# Side-chain changes at the interface of a nanobody and an archaeal protein

The target was an archaeal BRCT domain-containing protein.

Target sequence: MVSVGYITIKIKNSKWYFENIRRRSILGTKKFLYVGEIQDPIKGKMEIEVMAKNTIDLKKIVKAYILRLL

Starting nanobody, numbered sequentially along the chain: QVQLVETGGGLVQAGGSLRLSCAASGNISRIVSMGWFRQAPGKQRELVAAIYRNGATEYADSVKGRFTISRDNTKGSVYLQMNSLKPEDTAVYYCAARVPEMPNLIARYWGRGTQVTVSS

A model of the two together, with the target as the first chain:
Amino acid sequence: MVSVGYITIKIKNSKWYFENIRRRSILGTKKFLYVGEIQDPIKGKMEIEVMAKNTIDLKKIVKAYILRLL
Amino acid sequence: QVQLVETGGGLVQAGGSLRLSCAASGNISRIVSMGWFRQAPGKQRELVAAIYRNGATEYADSVKGRFTISRDNTKGSVYLQMNSLKPEDTAVYYCAARVPEMPNLIARYWGRGTQVTVSS
């Protein structure tokens, strides 16, 4: 897998972080498998696996997931 | 969410056996796979064994023929039978569960781990 870094997601007055991101290509697709941790200010670290086209798509998917947690 | 609790770790002589248990609680009906990972000091966490909802299993090459993963769907428990233990099996063993939360997103839940020490 290849390191990607981190992304920051703003929701209202709080920031969420998706960190320690690694990715690999998914054969036969134009998508990547991204793996990393969400740092919830209250609940702490949660590990997720995300299938996304690129980091823009990744951010949308992770934001949608965070909104479901609220 | 899902909570996982490992039991069954301990100290054992080389050639001995241990049986690890992982009790899952919470929203366990959505779990698509469970497994055991291990981490020795100074090493990266590695997959040991996994079991999928359809009953399929996977094993690390280093444990094939010695370790067996199994599941008790009645209790929501997963087990790792470890036979012919070697000193290189010494590690903290973690239970993990994978839950699809969205069509393109899987959450991975972890237990706290249980220490397994194999003396020569």

All structures and binding effects described here were computed, and none was measured.

## CDR3 along the target strand

The first variant, E101→D + L105→R + R108→Q, was predicted to bind far less avidly than the starting design, the initial template (the best design so far). In the template's CDR3 loop, E101 lay against target Y65, L105 sat among target I48, V50, I61 and Y65, and R108 formed salt bridges with target E47 and E49. The variant could not be placed reliably. A charge in the hydrophobic site of L105 may have been costly, as may the loss of charge at 108.

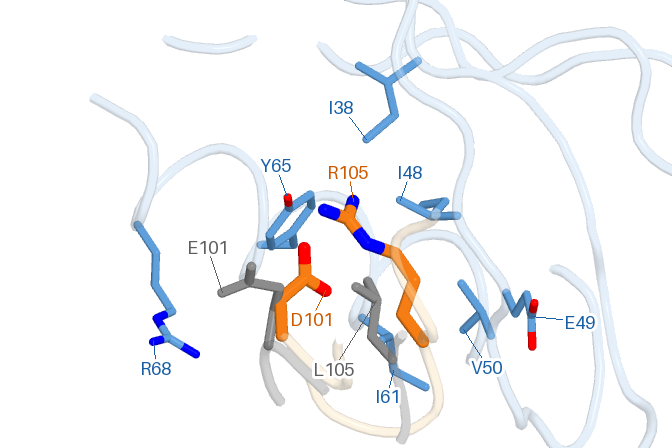
L105→R and E101→D overlaid on the template's pose near target I48, V50, Y65 and R68, with old side chains gray, new ones orange and target residues blue. Only one of the repeated predictions is pictured each time, with dashes for its possible hydrogen bonds; a bond that most other predictions lack is treated as absent in the text.

Predicted binding with E101→R + A107→P worsened sharply, and no dependable complex emerged. A107 had only grazed target E47, I48 and Y65, but its neighbours I106 and R108 made backbone hydrogen bonds to the target strand. Proline may have distorted that pairing, while arginine at 101 would have brought positive charge near target R68.

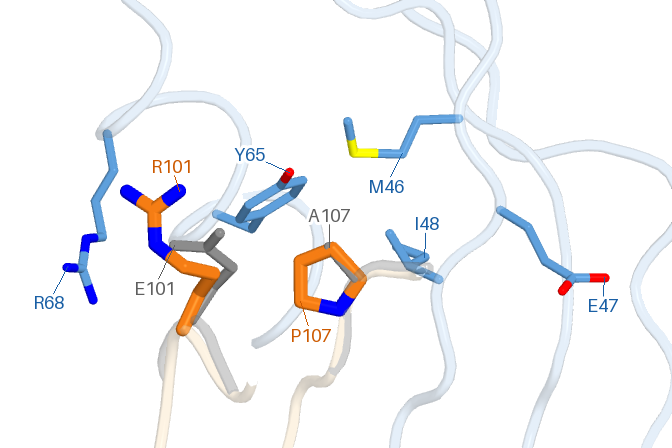
A107→P and E101→R with target E47, I48, Y65 and R68.

For P100→L + A107→M, the computed binding outlook was positive, and this variant became the template. Methionine reached target M46, I48 and Y65, covering a nonpolar patch that alanine had left largely open, whereas position 100 made no lasting contact in either form. The added packing may have outweighed the loss of contact between L105 and target I61 and between the R108 side chain and target E47, although an effect of L100 on loop shape could not be excluded.

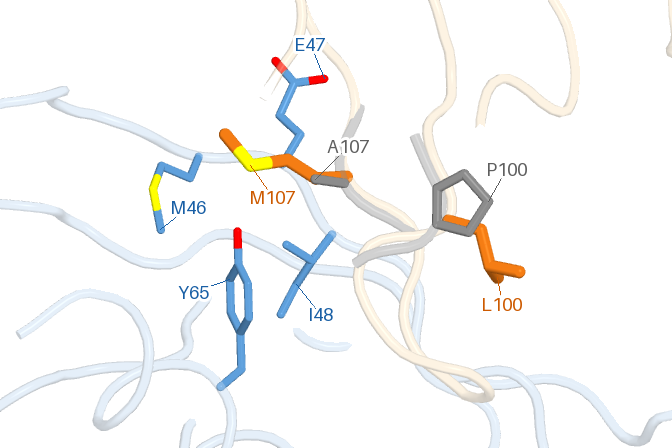
A107→M and P100→L with target M46, I48 and Y65.

The modelled interface after R98→Q + I106→V + R108→L was much less stable, with no trustworthy arrangement of the chains. R98 had formed a salt bridge with target E49, I106 had rested on that same glutamate, and R108 had paired with the backbone of target E47. Removing both arginines plausibly weakened attraction to this acidic strand, and valine offered less surface for packing.

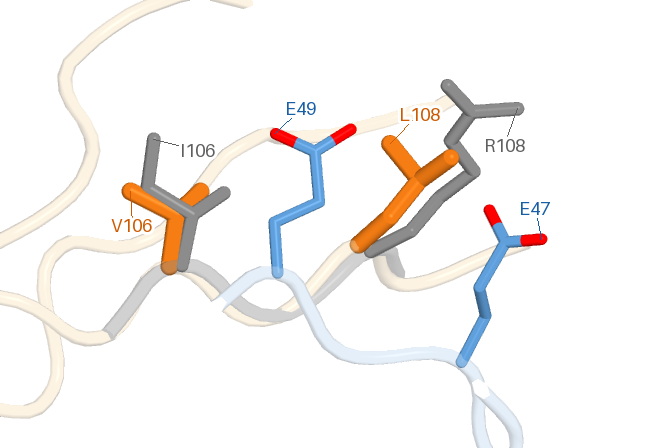
I106→V and R108→L beside target E47 and E49.

N104→D + L105→F + R108→K rendered the nanobody a far weaker binder in the prediction. N104 had bonded to the backbone of target M51 and touched target I61, and L105 had nestled against target I48, V50 and Y65. Lysine preserved the charge at 108, yet the binding mode became uncertain, leaving no new contacts to show which change was responsible.

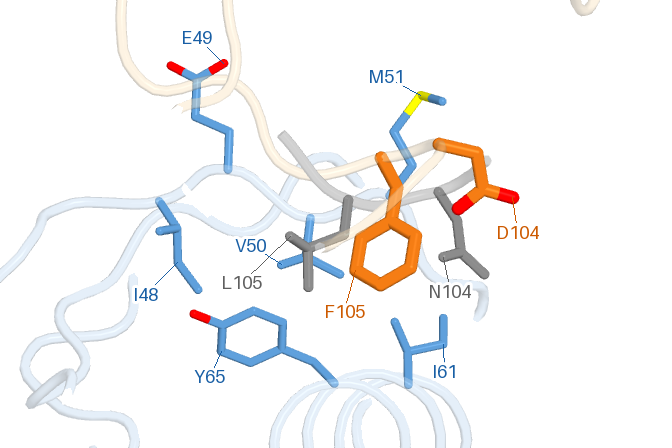
L105→F and N104→D with target I48, V50, M51, I61 and Y65.

When R98→G + E101→W + I106→F was modelled, it appeared to impair binding severely, and no convincing pose was found. Glycine could not maintain the salt bridge to target E49. Bulky rings also replaced the side chains that had lain on target Y65 and E49, so crowding may have compounded the lost charge.

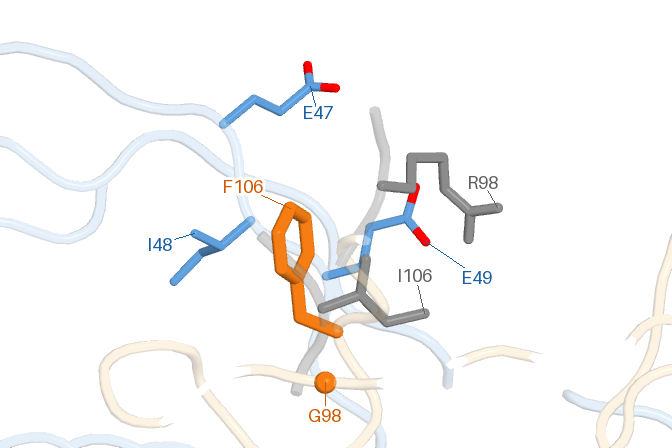
I106→F and R98→G beside target E47, I48 and E49.

## Between the target strand and helix

The M102→Y + N104→Y + M107→K variant was expected to bind about as well as the template, which was retained. Y102 covered the same helical residues as methionine, target A64, Y65 and R68. Y104 kept its backbone bond to target M51 while its packing shifted from target I61 to M51. K107 lost target Y65 but still lay along M46 and I48, presumably through its aliphatic stem. These positions thus seemed to accept quite different chemistry.

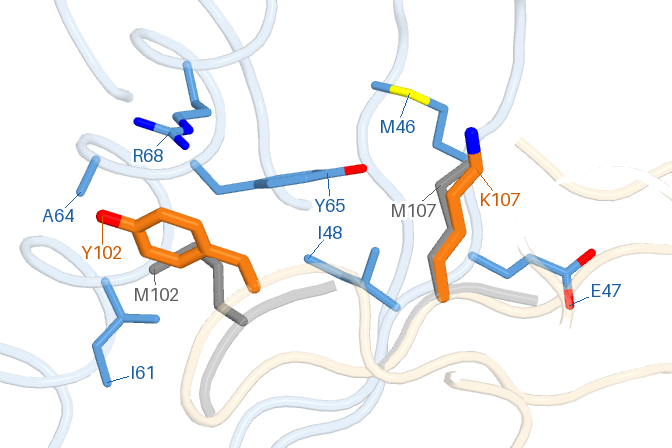
M102→Y and M107→K with target M46, I48, A64, Y65 and R68.

Computed binding with E101→W + I106→N deteriorated greatly. W101 still touched target Y65 but lost the backbone hydrogen bond to target R68. N106 preserved the contacts with target E49 and added a hydrogen bond. Elsewhere, M107 withdrew from target I48, and R108 came close to the like charge of target R22. The extra polar bond apparently could not offset these disturbances.

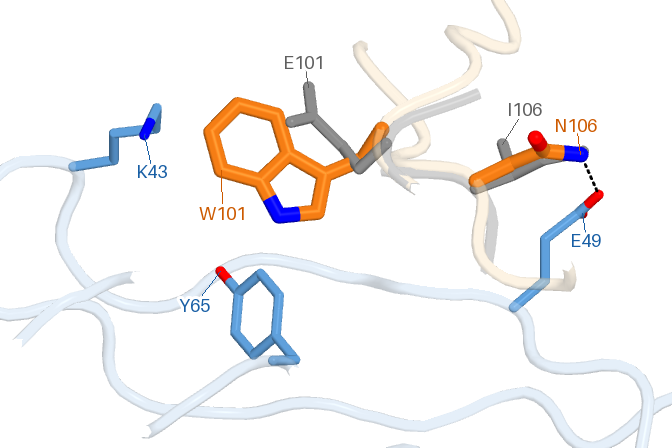
I106→N and E101→W with target K43, E49 and Y65.

The predicted outlook for R98→G + L105→F + R108→M was strongly negative, and the nanobody's position was unresolved. As in the fourth variant, both arginines facing target E47 and E49 were gone. This again suggested a need for positive charge there, although the larger ring at 105 complicated the inference.

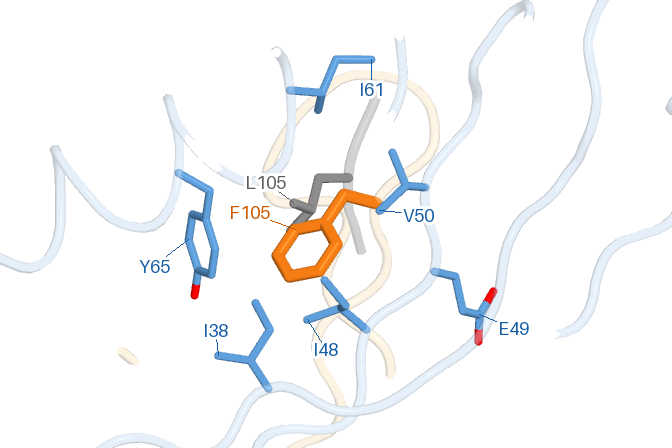
L105→F overlaid on the template's pose among target I48, V50, I61 and Y65.

After N104→M + L105→Q + R108→N, the interface was predicted to be far less stable, and its geometry could not be established. The backbone bonds from 104 and 108 to target M51 and E47 were in principle still possible. Glutamine, however, would have put a polar amide against target I48 and V50, and asparagine removed a charge near the acidic strand. Either could have contributed.

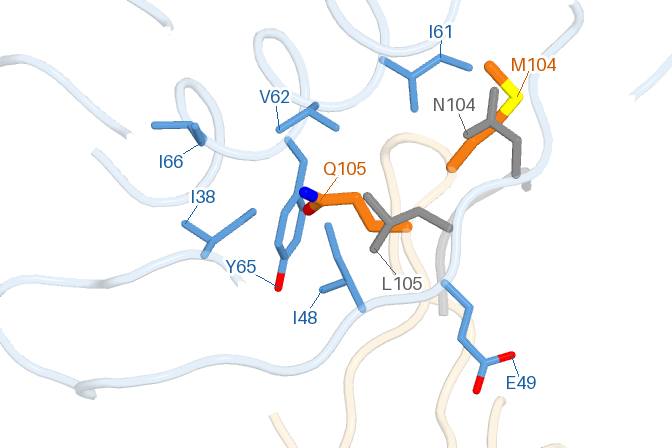
N104→M and L105→Q overlaid on the template's pose near target I48, I61, V62 and Y65.

S33→D + N54→S + M107→G left predicted potency about where it had been, and the template was kept. Positions 33 in CDR1 and 54 in CDR2 had no persistent target contact before or after. Glycine gave up methionine's packing on target M46, I48 and Y65, but L105 regained target I61 and R108 settled against target E47. These gains may have compensated, and a large side chain at 107 appeared dispensable in this setting.

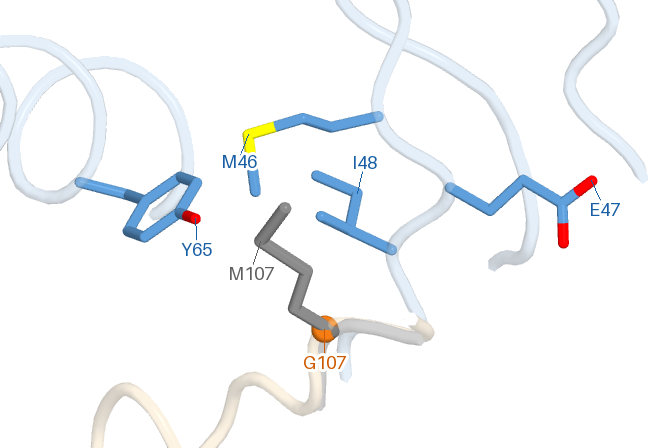
M107→G beside target M46, E47, I48 and Y65.

Modelling of E101→I + N104→G + M107→A indicated impaired binding. I101 preserved glutamate's contacts with target Y65 and R68. G104 held the backbone bond to target M51 but no longer reached I61, and A107 merely brushed target E47 and I48. Since shortening 107 had just been tolerated, the decline may have reflected packing lost at 104 and 107 together, or a cost of isoleucine that the contacts did not reveal.

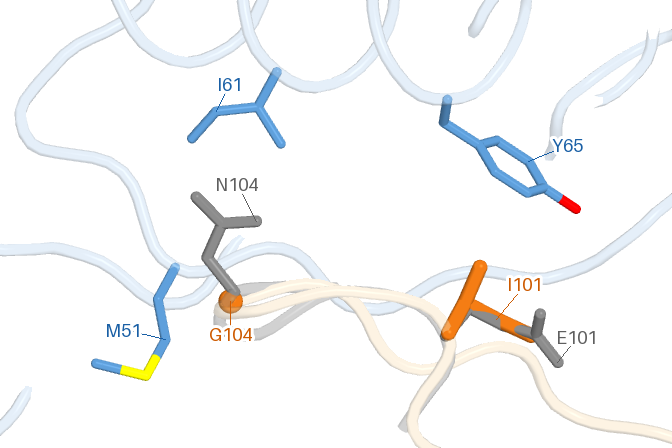
N104→G and E101→I with target M51, I61 and Y65.

## The hydrophobic site around binder position 105

The L105→I + I106→Y variant was predicted to bind much less avidly than the template, and it yielded no reliable pose. Isoleucine is hydrophobic like leucine but branches closer to the backbone, which may have fitted poorly among target I48, V50 and Y65. Tyrosine might equally have disrupted the close approach of 106 to target E49.

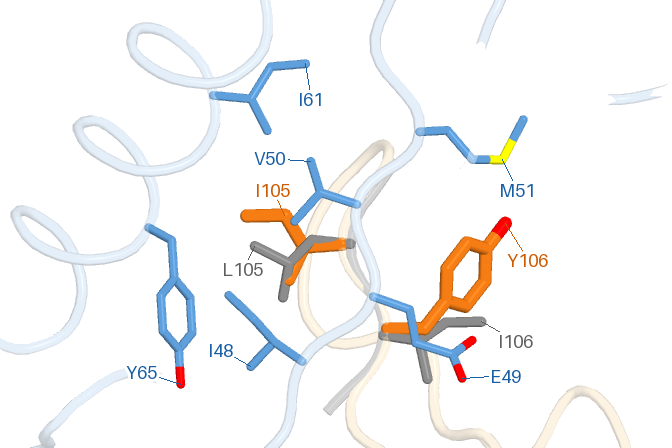
L105→I and I106→Y with target I48, E49, V50 and Y65.

Expected binding with L105→F + M107→W fell steeply, and the complex was poorly defined. Both original side chains had leaned on target I48 and Y65. Enlarging them together may have overfilled this shared surface, although the variant did not show how either ring would behave alone.

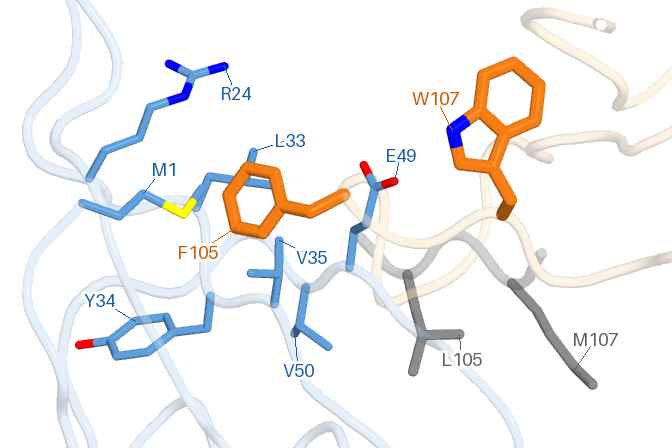
L105→F and M107→W overlaid on the template's pose, with target L33, Y34, V35, E49 and V50.

For M102→I + L105→F, the modelled binding outlook was favorable, and the variant became the template. I102 retained the packing on target A64, Y65 and R68. F105 kept leucine's partners and extended to target I61 and V62, while Y109 gained target M46 and N104 moved from target I61 to M51. Fuller occupation of the hydrophobic site was a plausible cause, though inseparable from the change at 102. The earlier poor results with F105 therefore probably depended on the changes that accompanied it.

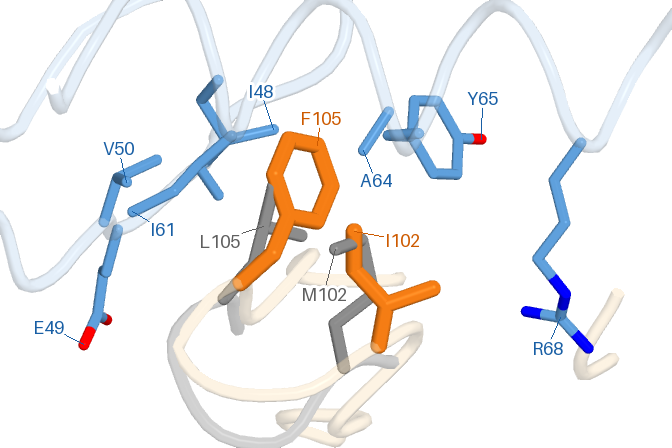
L105→F and M102→I with target I48, V50, I61, A64, Y65 and R68.

The interface after E58→K + F105→L + M107→R was computed to be more stable, and all three changes passed into the template. The restored leucine gave up target V62 but held I48, V50, I61 and Y65. R107 lay along target M46 and I48 and hydrogen-bonded to Y65, as suits a long stem with a polar tip. E101 also gained a hydrogen bond to target Y65, whereas Y109 lost target M46. The new bonds may have explained the gain, although K58 in CDR2, which made no stable contact, could have acted through overall charge.

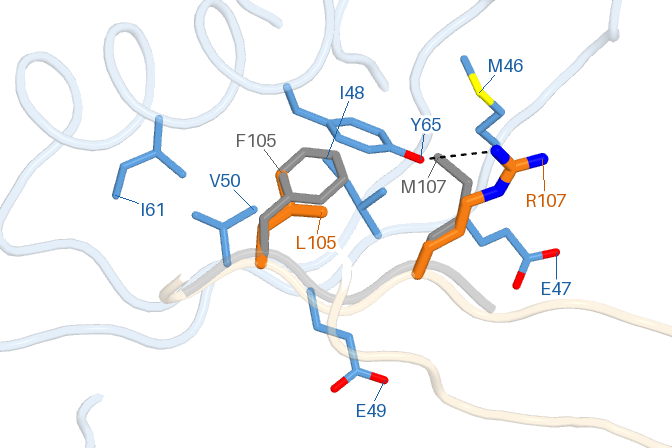
F105→L and M107→R with target M46, I48, V50, I61 and Y65.

## The ends of the paired strand

R53→K + N104→G made the nanobody neither clearly more nor less potent in the prediction, so the template stood. Position 53 in CDR2 did not engage the target steadily with either side chain. Glycine lost the packing on target M51 but kept the backbone hydrogen bond, suggesting that the main chain mattered more than the side chain at 104.

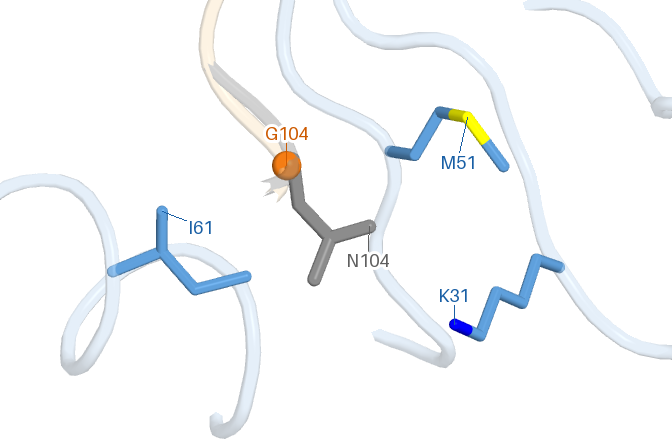
N104→G near target K31, M51 and I61.

In the model, N104→W + R107→Y appeared to weaken binding greatly, and no credible placement remained. N104 had adjoined target M51, while R107 had spanned target M46, I48 and Y65. Tyrosine had been tolerated at 104, so an aromatic ring there was not in itself a sufficient explanation. The greater bulk of tryptophan, or a rigid ring replacing the flexible arginine, may have obstructed strand pairing.

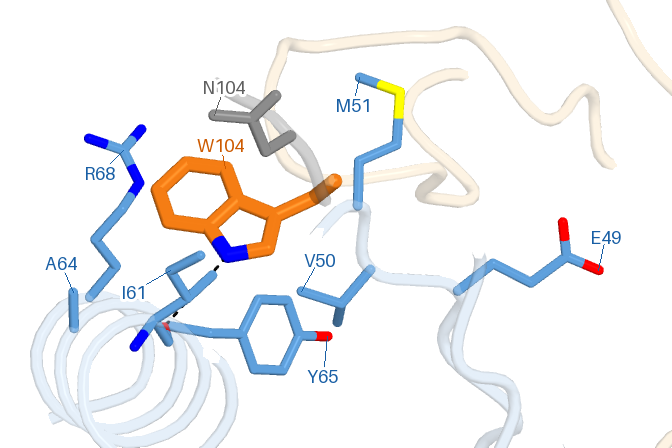
N104→W with target V50, M51, I61 and Y65.

## The interface as a whole

The best design came from the sixteenth variant and was predicted to bind far better than the starting nanobody, with a confidently modelled interface. Its net changes were E58→K + P100→L + M102→I + A107→R.

Final sequence: QVQLVETGGGLVQAGGSLRLSCAASGNISRIVSMGWFRQAPGKQRELVAAIYRNGATKYADSVKGRFTISRDNTKGSVYLQMNSLKPEDTAVYYCAARVLEIPNLIRRYWGRGTQVTVSS

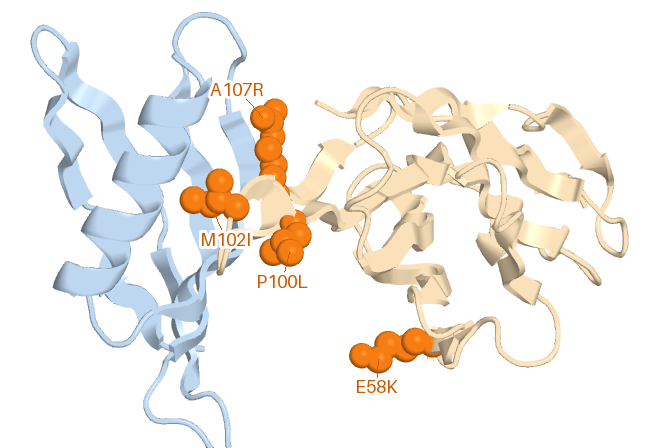
The final complex, with the target pale blue, the binder pale orange and the side chains that differ from the start as orange spheres.

The predictions favored a CDR3 that paired with the target strand, through backbone bonds from binder positions 104, 106 and 108 to target M51, E49 and E47. They favored keeping R98 and R108 opposite the acidic residues, with I106 against target E49 and framework W110 against target E47. Every variant that altered 98, 106 or 108 fared far worse, although each carried other changes too.

Between strand and helix, the preferred residue at 105 was leucine or, with suitable neighbours, phenylalanine. Isoleucine, methionine or tyrosine at 102 could cover target A64, Y65 and R68, and glutamate at 101 could bond to target Y65. Position 107 was permissive, but the improved designs carried a long, flexible methionine or arginine there, while 104 accepted asparagine, tyrosine or, in one setting, glycine. On the evidence of combined changes, the predictions argued against polar or charged residues at 105, loss of the arginines facing the strand, proline or aromatic rings at 107, and tryptophan at 101 or 104.